# Mutating a nanobody against a DinB family protein

The target is a DinB family protein, or possibly one domain of it, from a Planctomycetota bacterium. The binding site is a helical surface where acidic side chains lie among small or hydrophobic ones.

Target sequence: MSETDPEKLAERYIAAVDAFDERMRSVPSELVDYRENSESWSARDIALHVADVDQLLGLRLRQILSDESPNLAAINTSANILRLRKARVDRALALEILASTSAMNAALVEILTPDEIARKGHHPHGHDVTAGDIAVFLAMHIEAHVKQIARVLKAAQAR

Starting nanobody: QVQLQESGGGLVQPGGSLRLSCAASGFTDGIAVMGWFRQAPGKEREFVAASNSRLGTTNYADSVKGRFTISTDNAKNTVYLQMNSLNSGDTAVYYCAAKRNPYVDVERPRYYYYWGQGTQVTVSS

Folding the sequences together gives this model.
């Protein structure tokens, strides 16, 4: 990525969180569980997934910053969505978790030094990633799911 | 989309007072922090005051403590800035800002997602 200013990376990430919060809250409660088909996610599923991944990426960031060349944590996010859907966790809890974890993650990103940005960990798929890569993906992942909520809501309203 | 509209700016003599207002409209559910920043010519935007309705806290820049008071009318989604004992150092464009994340640093303008267009406050010396 061309952006390596840690303050700008933190700004982008928090802006994505705020955009996600606004879009997710705007989904009417009667549409929050709508799925386009049996293989698709609802708005609730998206919220729970984003909260899960933010925690995972935050853990990976901390691993890279505190350990030498760590093996980064992995979770099966698809399987977790199925469990969380069965548990019927409210989107409000997901938004609360995201606000909390993103604030702490952004504080860490904001103060990254050039040496820390370049620190590496081993991704579960066998390649290396840096703390800088994690910082970018914290924002990019949420940005993508903001667009996904828009598509799901549009589909729900059109039926 | 959230829109913020400031009002109440103007010209005032040193020692005088002004009251700024900022009304939020649009989808305001979930807004946790409303605050004020200011920018003098040739300077960076600086923190003035913030009200965090989620945490029940207020924050003030050292330069305005004791002179400025932030307050809110939650029923109207409006924040106010009462500015007393004004001096020439308070001359600036004052911006209302809002954000949804109550836990990020309220004094950092980078973390505010919503911004008004600003209202000029001029203290004639």
């Amino acid at each position: 990525m061309s952006e390596t200013d840690p303050e700008k990376l933190a700004e982008r990430y928090i802006a994505a969180v705020d955009a996600f919060d606004e879009r997710m809250r705007s989904v009417p409660s009667e549409l929050v569980d709508y799925r386009e088909n049996s293989e698709s996610w609802s708005a609730r599923d998206i919220a729970l997934h984003v909260a899960d991944v933010d925690q995972l990426l935050g853990l990976r960031l901390r691993q890279i910053l505190s350990d030498e060349s760590p093996n980064l944590a992995a979770i099966n996010t698809s399987a977790n969505i199925l469990r969380l859907r069965k548990a019927r966790v409210d989107r409000a809890l997901a938004l609360e978790i995201l606000a909390s974890t993103s604030a702490m993650n952004a504080a860490l990103v904001e103060i990254l030094t050039p040496d820390e940005i370049a620190r590496k960990g081993h991704h579960p798929h066998g390649h290396d990633v840096t703390a800088g890569d994690i910082a970018v993906f914290l924002a990019m992942h949420i940005e993508a799911h903001v667009k996904q909520i828009a598509r799901v809501l549009k589909a729900a309203q059109a039926r | 989309q959230v829109q913020l509209q400031e009002s109440g700016g103007g010209l005032v003599q040193p020692g005088g007072s002004l009251r700024l207002s900022c009304a939020a409209s649009g989808f305001t559910d979930g807004i946790a922090v409303m605050g004020w920043f200011r920018q003098a010519p040739g300077k960076e935007r600086e923190f003035v005051a913030a009200s965090n309705s989620r945490l029940g806290t207020t924050n003030y820049a050292d330069s305005v403590k004791g002179r400025f008071t932030i307050s809110t009318d939650n029923a109207k989604n409006t924040v106010y800035l009462q500015m007393n004992s004004l001096n020439s150092g308070d001359t600036a464009v004052y911006y209302c800002a809002a954000k949804r994340n109550p836990y990020v640093d309220v004094e950092r303008p980078r973390y505010y997602y919503y911004w008004g267009q600003g209202t000029q406050v001029t203290v004639s010396s």

All structures and binding effects described here are computed, and none is a laboratory measurement. Numbering is sequential along each chain, without an antibody scheme.

The nanobody meets the site mainly through its third binding loop, CDR3, with help from CDR1 and CDR2. Mutations are always in the nanobody, and the residues they touch belong to the target. Each variant is made from the running best and compared with it.

## Variant 1: phenylalanine 27 to tyrosine, asparagine 101 to arginine, arginine 108 to serine

Phe27 in CDR1 rests against target Arg25 and Ser26. In CDR3, Asn101 hydrogen-bonds to Ser102 and the Ala99 backbone, while Arg108 forms a salt bridge with Glu110.

The modelled interface deteriorates sharply, leaving no reliable pose. Crowding at 101 or lost charge at 108 could be responsible. The starting design stays.

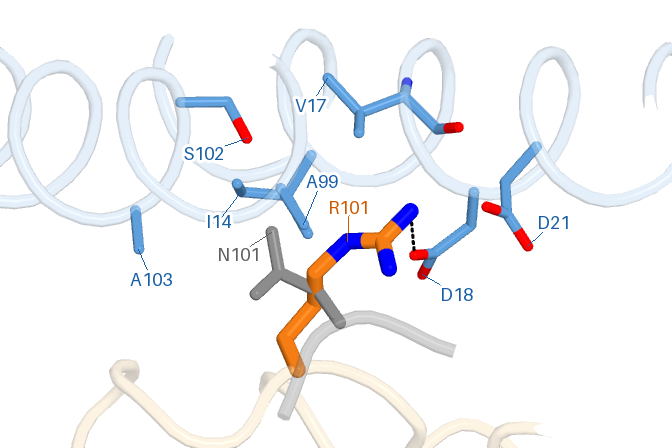
Asparagine 101 to arginine near target Ala99 and Ser102, with the old side chain gray, the new one orange and target residues blue. Each close-up shows one of several predicted models, with close polar atoms joined by dashes; a bond that most other predictions lack is treated as absent in the text.

## Variant 2: arginine 108 to lysine

Arg108 both lies against target Glu110 and pairs with its charge.

This mutation is predicted to stabilize the complex and becomes the running best. Lys108 keeps the salt bridge without the packing, so positive charge may be sufficient here. The contacts do not explain why lysine does better.

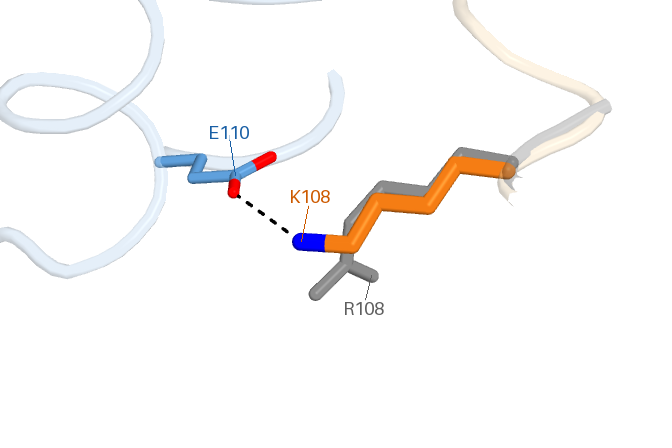
Arginine 108 to lysine beside target Glu110.

## Variant 3: aspartate 29 to glutamate, aspartate 105 to proline, tyrosine 113 to phenylalanine

Asp29 in CDR1 grazes target Arg25. In CDR3, Asp105 has no lasting contact, and Tyr113 covers Ala15, Asp18 and Ala19.

The modelled interface improves, and all three mutations carry forward. Phe113 covers Ile14, Ala15 and Asp18, while Glu29 and Pro105 remain peripheral. The binder's Arg100 gains a salt bridge to Glu22, though its Tyr111 stops packing against Glu110. Phenylalanine may suit the hydrophobic Ile14, and proline may stiffen the loop, but neither is tested alone.

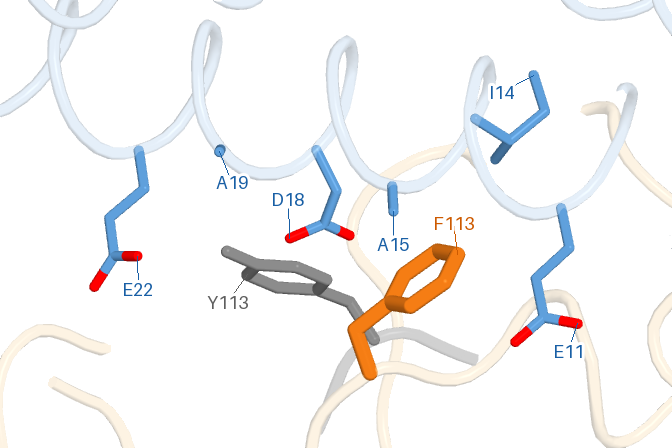
Tyrosine 113 to phenylalanine near target Ile14, Ala15 and Asp18.

## Variant 4: asparagine 101 to tyrosine

Asn101 sits against target Ala99, hydrogen-bonding to its backbone and to Ser102.

Tyrosine is predicted to destabilize the complex severely and is discarded. No dependable pose emerges. A bulky ring probably cannot reproduce the close fit and hydrogen bonds of the small amide.

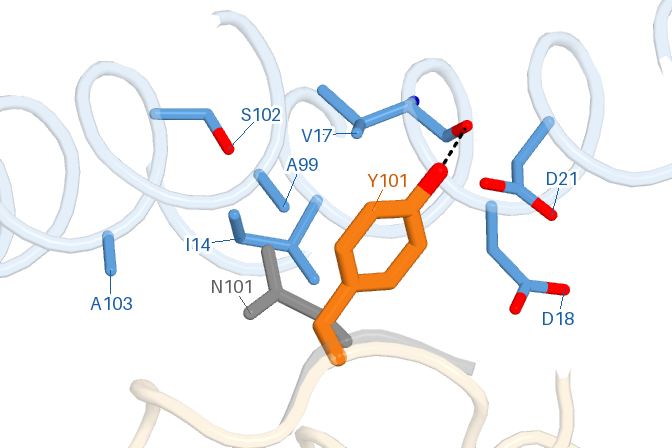
Asparagine 101 to tyrosine near target Asp18, Ala99 and Ser102.

## Variant 5: asparagine 101 to aspartate, arginine 110 to serine, tyrosine 111 to lysine

Asn101 bonds to target Ala99 and Ser102. The binder's Arg110 forms salt bridges with Glu7 and Glu110, while Tyr111 covers Ala10 and Ile14 and hydrogen-bonds to Glu110.

The modelled interface deteriorates badly, with no trustworthy pose, and the variant is dropped. Aspartate has asparagine's size but lacks its side-chain hydrogen-bond donor. That could matter, as could losing the arginine or the ring.

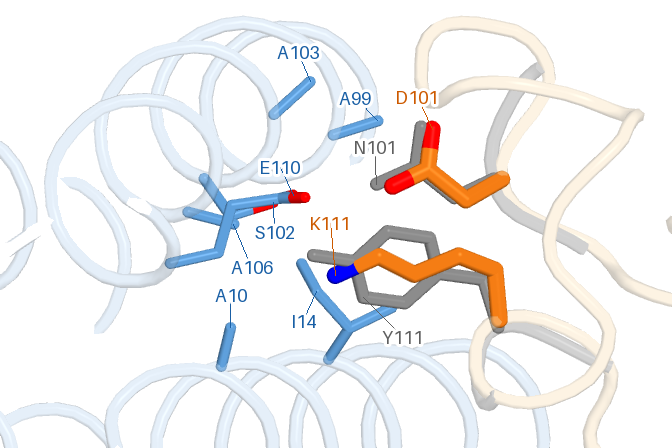
Asparagine 101 to aspartate and tyrosine 111 to lysine, laid onto the earlier pose, near target Ile14, Ala99 and Glu110.

## Variant 6: tyrosine 103 to leucine

Tyr103 in CDR3 lies across target Glu96, Ala99 and Ser100 and hydrogen-bonds to Glu96.

A large destabilization is predicted, so tyrosine stays. Leu103 retains only the Ser100 contact. Leucine is shorter and has no hydroxyl, which likely costs both surface coverage and the bond to Glu96.

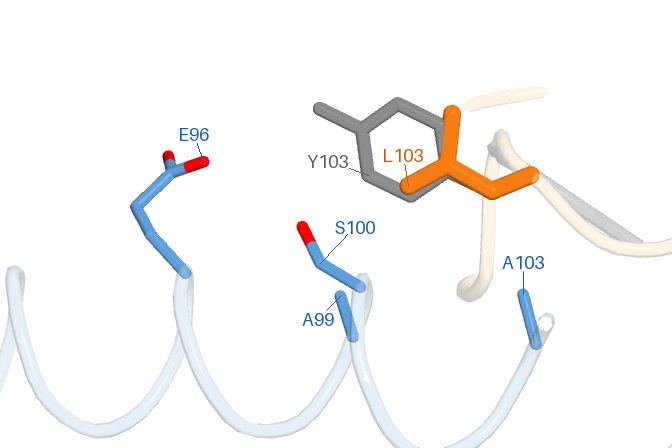
Tyrosine 103 to leucine near target Glu96, Ala99 and Ser100.

## Variant 7: glycine 30 to glutamate, tyrosine 103 to glutamine, lysine 108 to asparagine

Gly30 in CDR1 skims target Asp21 and Arg25. Tyr103 bonds to Glu96, and Lys108 pairs with Glu110.

The running best holds, as the modelled interface deteriorates greatly and the pose becomes uncertain. Losing the ring, losing the salt bridge or placing an acid near Asp21 could each contribute.

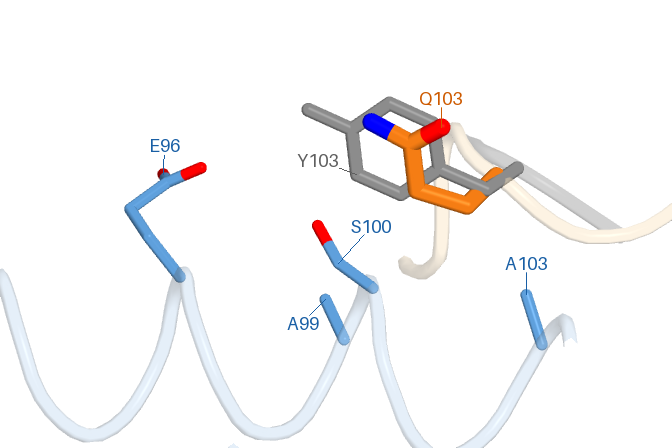
Tyrosine 103 to glutamine near target Glu96, Ala99 and Ser100.

## Variant 8: arginine 100 to valine, phenylalanine 113 to tyrosine, tyrosine 114 to phenylalanine

Arg100 in CDR3 forms salt bridges with target Asp18, Asp21 and Glu22. Phe113 covers Ile14, Ala15 and Asp18, and Tyr114 hydrogen-bonds to Asp18 and Glu22.

Together these mutations are predicted to destabilize the complex strongly, and none is kept. No credible pose remains. Valine cannot compensate the acidic cluster, making it the likeliest cause, although it is not isolated.

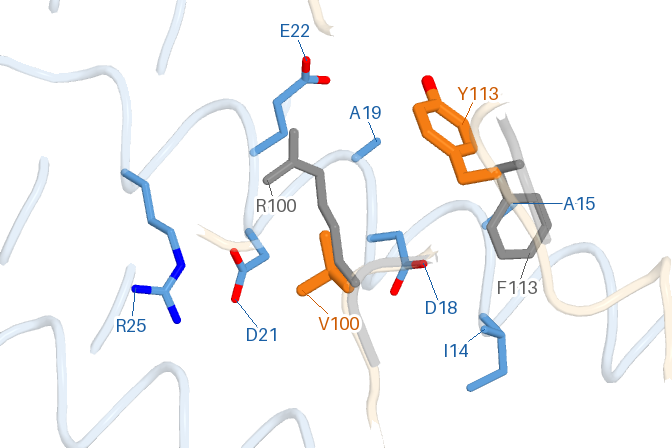
Arginine 100 to valine and phenylalanine 113 to tyrosine near target Ile14, Asp18, Asp21 and Glu22.

## Variant 9: lysine 99 to arginine, valine 106 to threonine, tyrosine 114 to asparagine

Within CDR3, Lys99 brushes target Asp18, Val106 has no regular partner, and Tyr114 hydrogen-bonds to Asp18 and Glu22.

The modelled interface improves, giving a new running best with all three mutations. Arg99 and Asn114 only graze Asp18, and Thr106 has no stable contact. The Tyr114 hydrogen bonds therefore appear dispensable, but the contacts leave the gain unexplained.

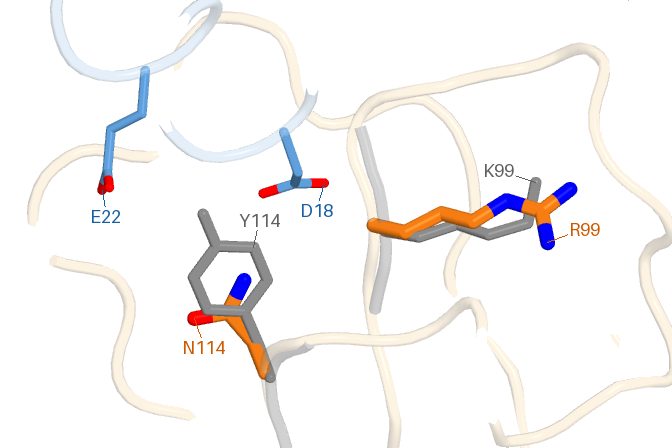
Tyrosine 114 to asparagine and lysine 99 to arginine near target Asp18 and Glu22.

## Variant 10: arginine 100 to glycine, arginine 110 to tyrosine, tyrosine 111 to leucine

Arg100 pairs with target Asp18, Asp21 and Glu22, and Arg110 with Glu7 and Glu110. Tyr111 covers Ala10 and Ile14.

The prediction is a steep loss of stability without a convincing pose, so the variant is set aside. Removing both arginines plausibly weakens attraction to this acidic surface, though leucine may share the blame.

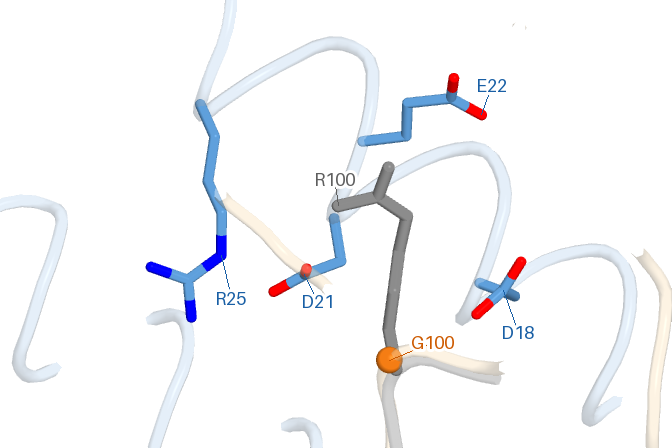
Arginine 100 to glycine near target Asp18, Asp21, Glu22 and Arg25.

## Variant 11: arginine 54 to glutamine, arginine 110 to threonine, phenylalanine 113 to serine

Arg54 in CDR2 pairs with target Glu96, close to the similarly charged Arg25. Arg110 pairs with Glu7 and Glu110, and Phe113 covers Ile14, Ala15 and Asp18.

The modelled interface deteriorates markedly, and the running best stands. Gln54 loses steady contact, Thr110 only rests against Glu11, and Ser113 hydrogen-bonds to Asp18. That new bond apparently cannot offset the lost salt bridges and hydrophobic packing.

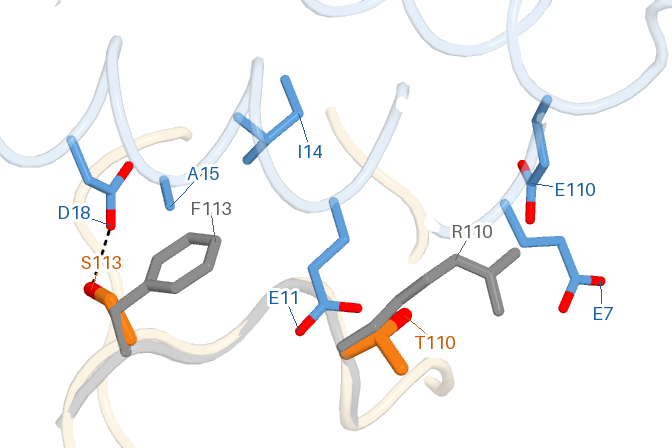
Phenylalanine 113 to serine and arginine 110 to threonine near target Glu7, Glu11, Ile14 and Asp18.

## Variant 12: tyrosine 103 to methionine

Tyr103 spans target Glu96, Ala99 and Ser100, hydrogen-bonding to Glu96.

Methionine is predicted to destabilize the complex and is not adopted. It only skims Ala99, Ser100 and Ala103. As with leucine, a nonpolar chain seems a poor substitute for a flat ring tipped with a hydroxyl.

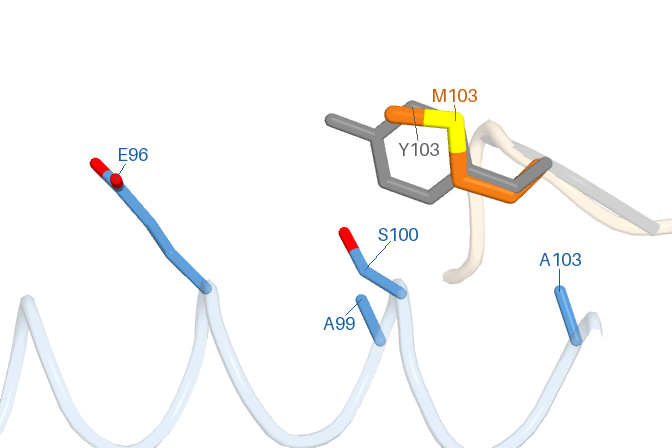
Tyrosine 103 to methionine near target Glu96, Ala99, Ser100 and Ala103.

## Variant 13: glycine 30 to isoleucine

Gly30 makes only faint contact with target Asp21 and Arg25.

The modelled interface deteriorates heavily, so glycine stays. Ile30 has no consistent partner, and the contacts offer little explanation. CDR1 may need glycine's small size or backbone freedom, which would also fit the glutamate variant.

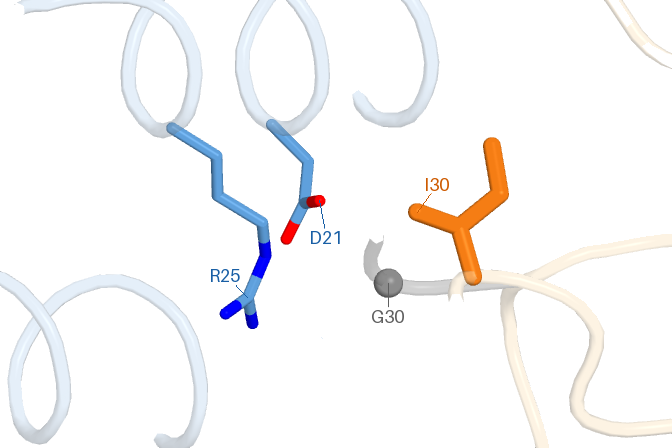
Glycine 30 to isoleucine near target Asp21 and Arg25.

## Variant 14: arginine 54 to leucine, tyrosine 103 to serine, tyrosine 111 to lysine

Arg54 and Tyr103 both engage target Glu96. Tyr111 covers Ala10 and Ile14 and bonds to Glu110.

This combination is predicted to destabilize the complex greatly and is dropped. Its pose is unreliable, perhaps because Glu96 loses these partners just as Ile14 loses a covering ring.

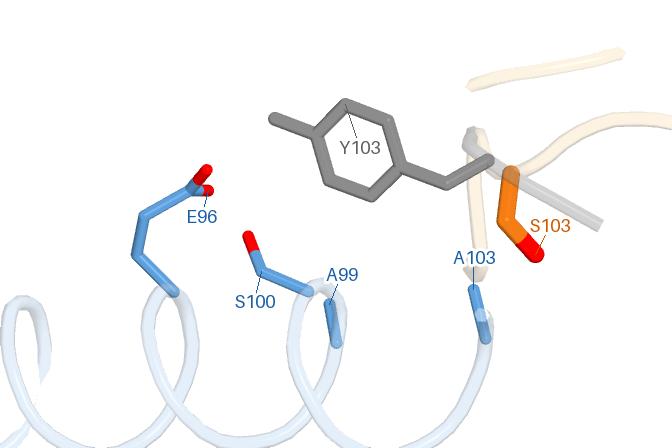
Tyrosine 103 to serine, laid onto the earlier pose, near target Glu96, Ala99 and Ser100.

## Variant 15: phenylalanine 27 to isoleucine, tyrosine 103 to serine, valine 104 to isoleucine

Phe27 lies against target Glu22, Arg25 and Ser26. Tyr103 bonds to Glu96, and neighbouring Val104 touches Ile14 and Ala103.

The modelled interface deteriorates substantially, leaving the running best unchanged. Ile27 keeps the same partners, but Ser103 now bonds to the Ala103 backbone, and Ile104 touches Ile14, Ala106 and Glu110. The binder also loses its Arg54 salt bridge and Asn101's bond to Ala99. This suggests CDR3 slips along the helix, possibly because tyrosine no longer anchors it.

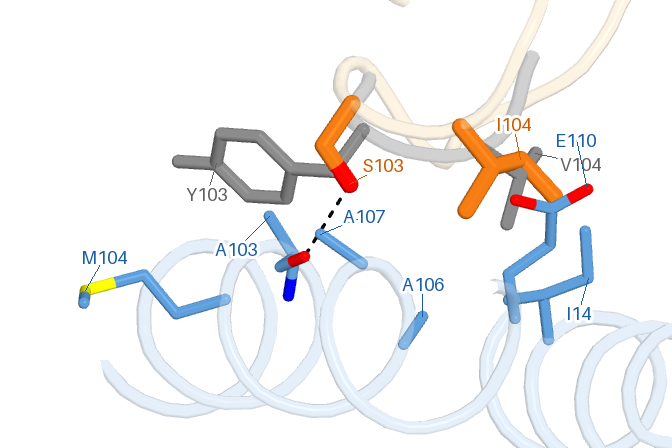
Tyrosine 103 to serine and valine 104 to isoleucine, with the old binder laid onto the new pose, near target Ile14, Ala103 and Ala106.

## Variant 16: glutamate 29 to aspartate, arginine 100 to serine, asparagine 101 to glutamine

Glu29 rests against target Arg25, Arg100 pairs with Asp18, Asp21 and Glu22, and Asn101 bonds to Ala99 and Ser102.

A major destabilization is predicted, and the mutations are discarded. Asp29 only brushes Arg25, while Gln101 preserves asparagine's bonds. Ser100 hydrogen-bonds to Asp18 and Asp21, suggesting that neutral bonds may not replace arginine's salt bridges.

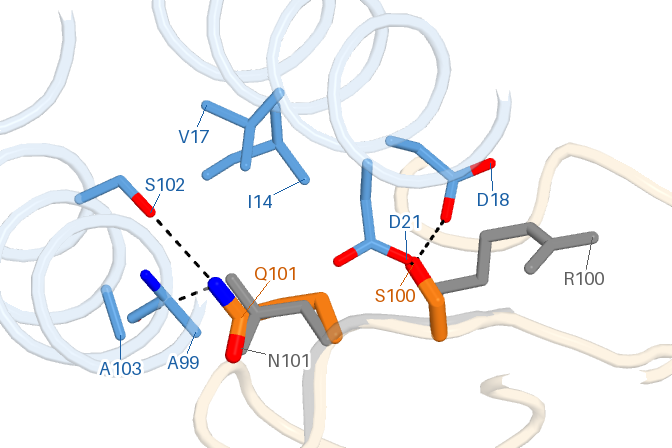
Asparagine 101 to glutamine and arginine 100 to serine near target Asp18, Asp21, Ala99 and Ser102.

## Variant 17: arginine 99 to histidine, asparagine 101 to glutamine, tyrosine 111 to tryptophan

Arg99 grazes target Asp18, Asn101 bonds to Ala99 and Ser102, and Tyr111 covers Ala10 and Ile14 while bonding to Glu110.

The modelled interface deteriorates sharply, and the variant is not kept. His99 stays peripheral. Gln101 now lies against Val17 and Asp18 without its hydrogen bonds, and Trp111 keeps the packing but loses the Glu110 bond. The binder's Arg100 also releases Asp21. The larger side chains may disturb the loop's fit.

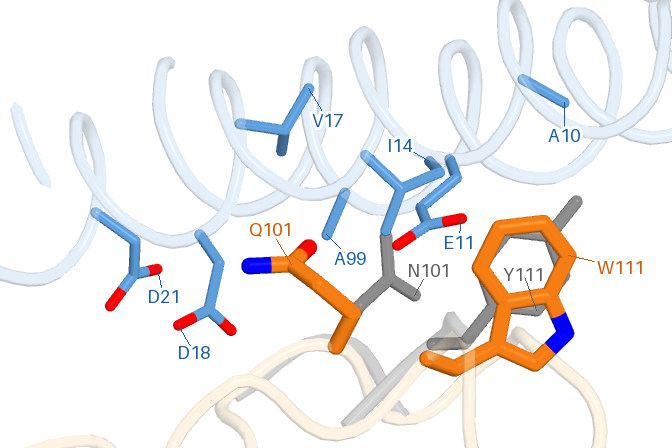
Asparagine 101 to glutamine and tyrosine 111 to tryptophan near target Ala10, Ile14, Val17 and Asp18.

## The overall best design

Variant 9 is the overall best, with a confidently modelled interface and much better predicted binding than the start. It carries the mutations to Glu29, Arg99, Pro105, Thr106, Lys108, Phe113 and Asn114.

Final nanobody: QVQLQESGGGLVQPGGSLRLSCAASGFTEGIAVMGWFRQAPGKEREFVAASNSRLGTTNYADSVKGRFTISTDNAKNTVYLQMNSLNSGDTAVYYCAARRNPYVPTEKPRYYFNWGQGTQVTVSS

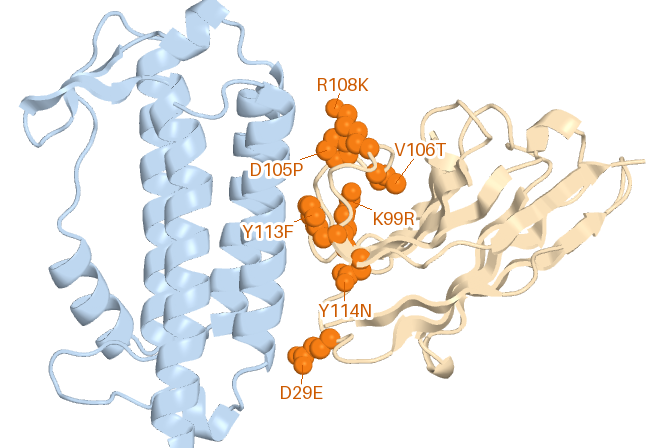
The final complex, with the target pale blue, the binder pale orange and side chains that differ from the start as orange spheres.

## What this target wants from a binder

The predictions favor positive side chains facing the target's acids: binder Arg100 at Asp18, Asp21 and Glu22, Arg54 at Glu96, Arg110 at Glu7 and Glu110, and Lys108 at Glu110. They also favor hydrophobic cover around target Ile14, supplied by Val104, Tyr111 and Phe113. Apart from lysine 108, these preferences rest on combined mutations.

Single mutations give firmer support for the binder's small amide at Asn101, the ring and hydroxyl of Tyr103, and glycine at 30. Positions 105, 106 and 114 appear more tolerant. The predictions argue against bulk at 30 or 101, replacing the tyrosine at 103, and trading salt bridges for neutral contacts on this acidic surface.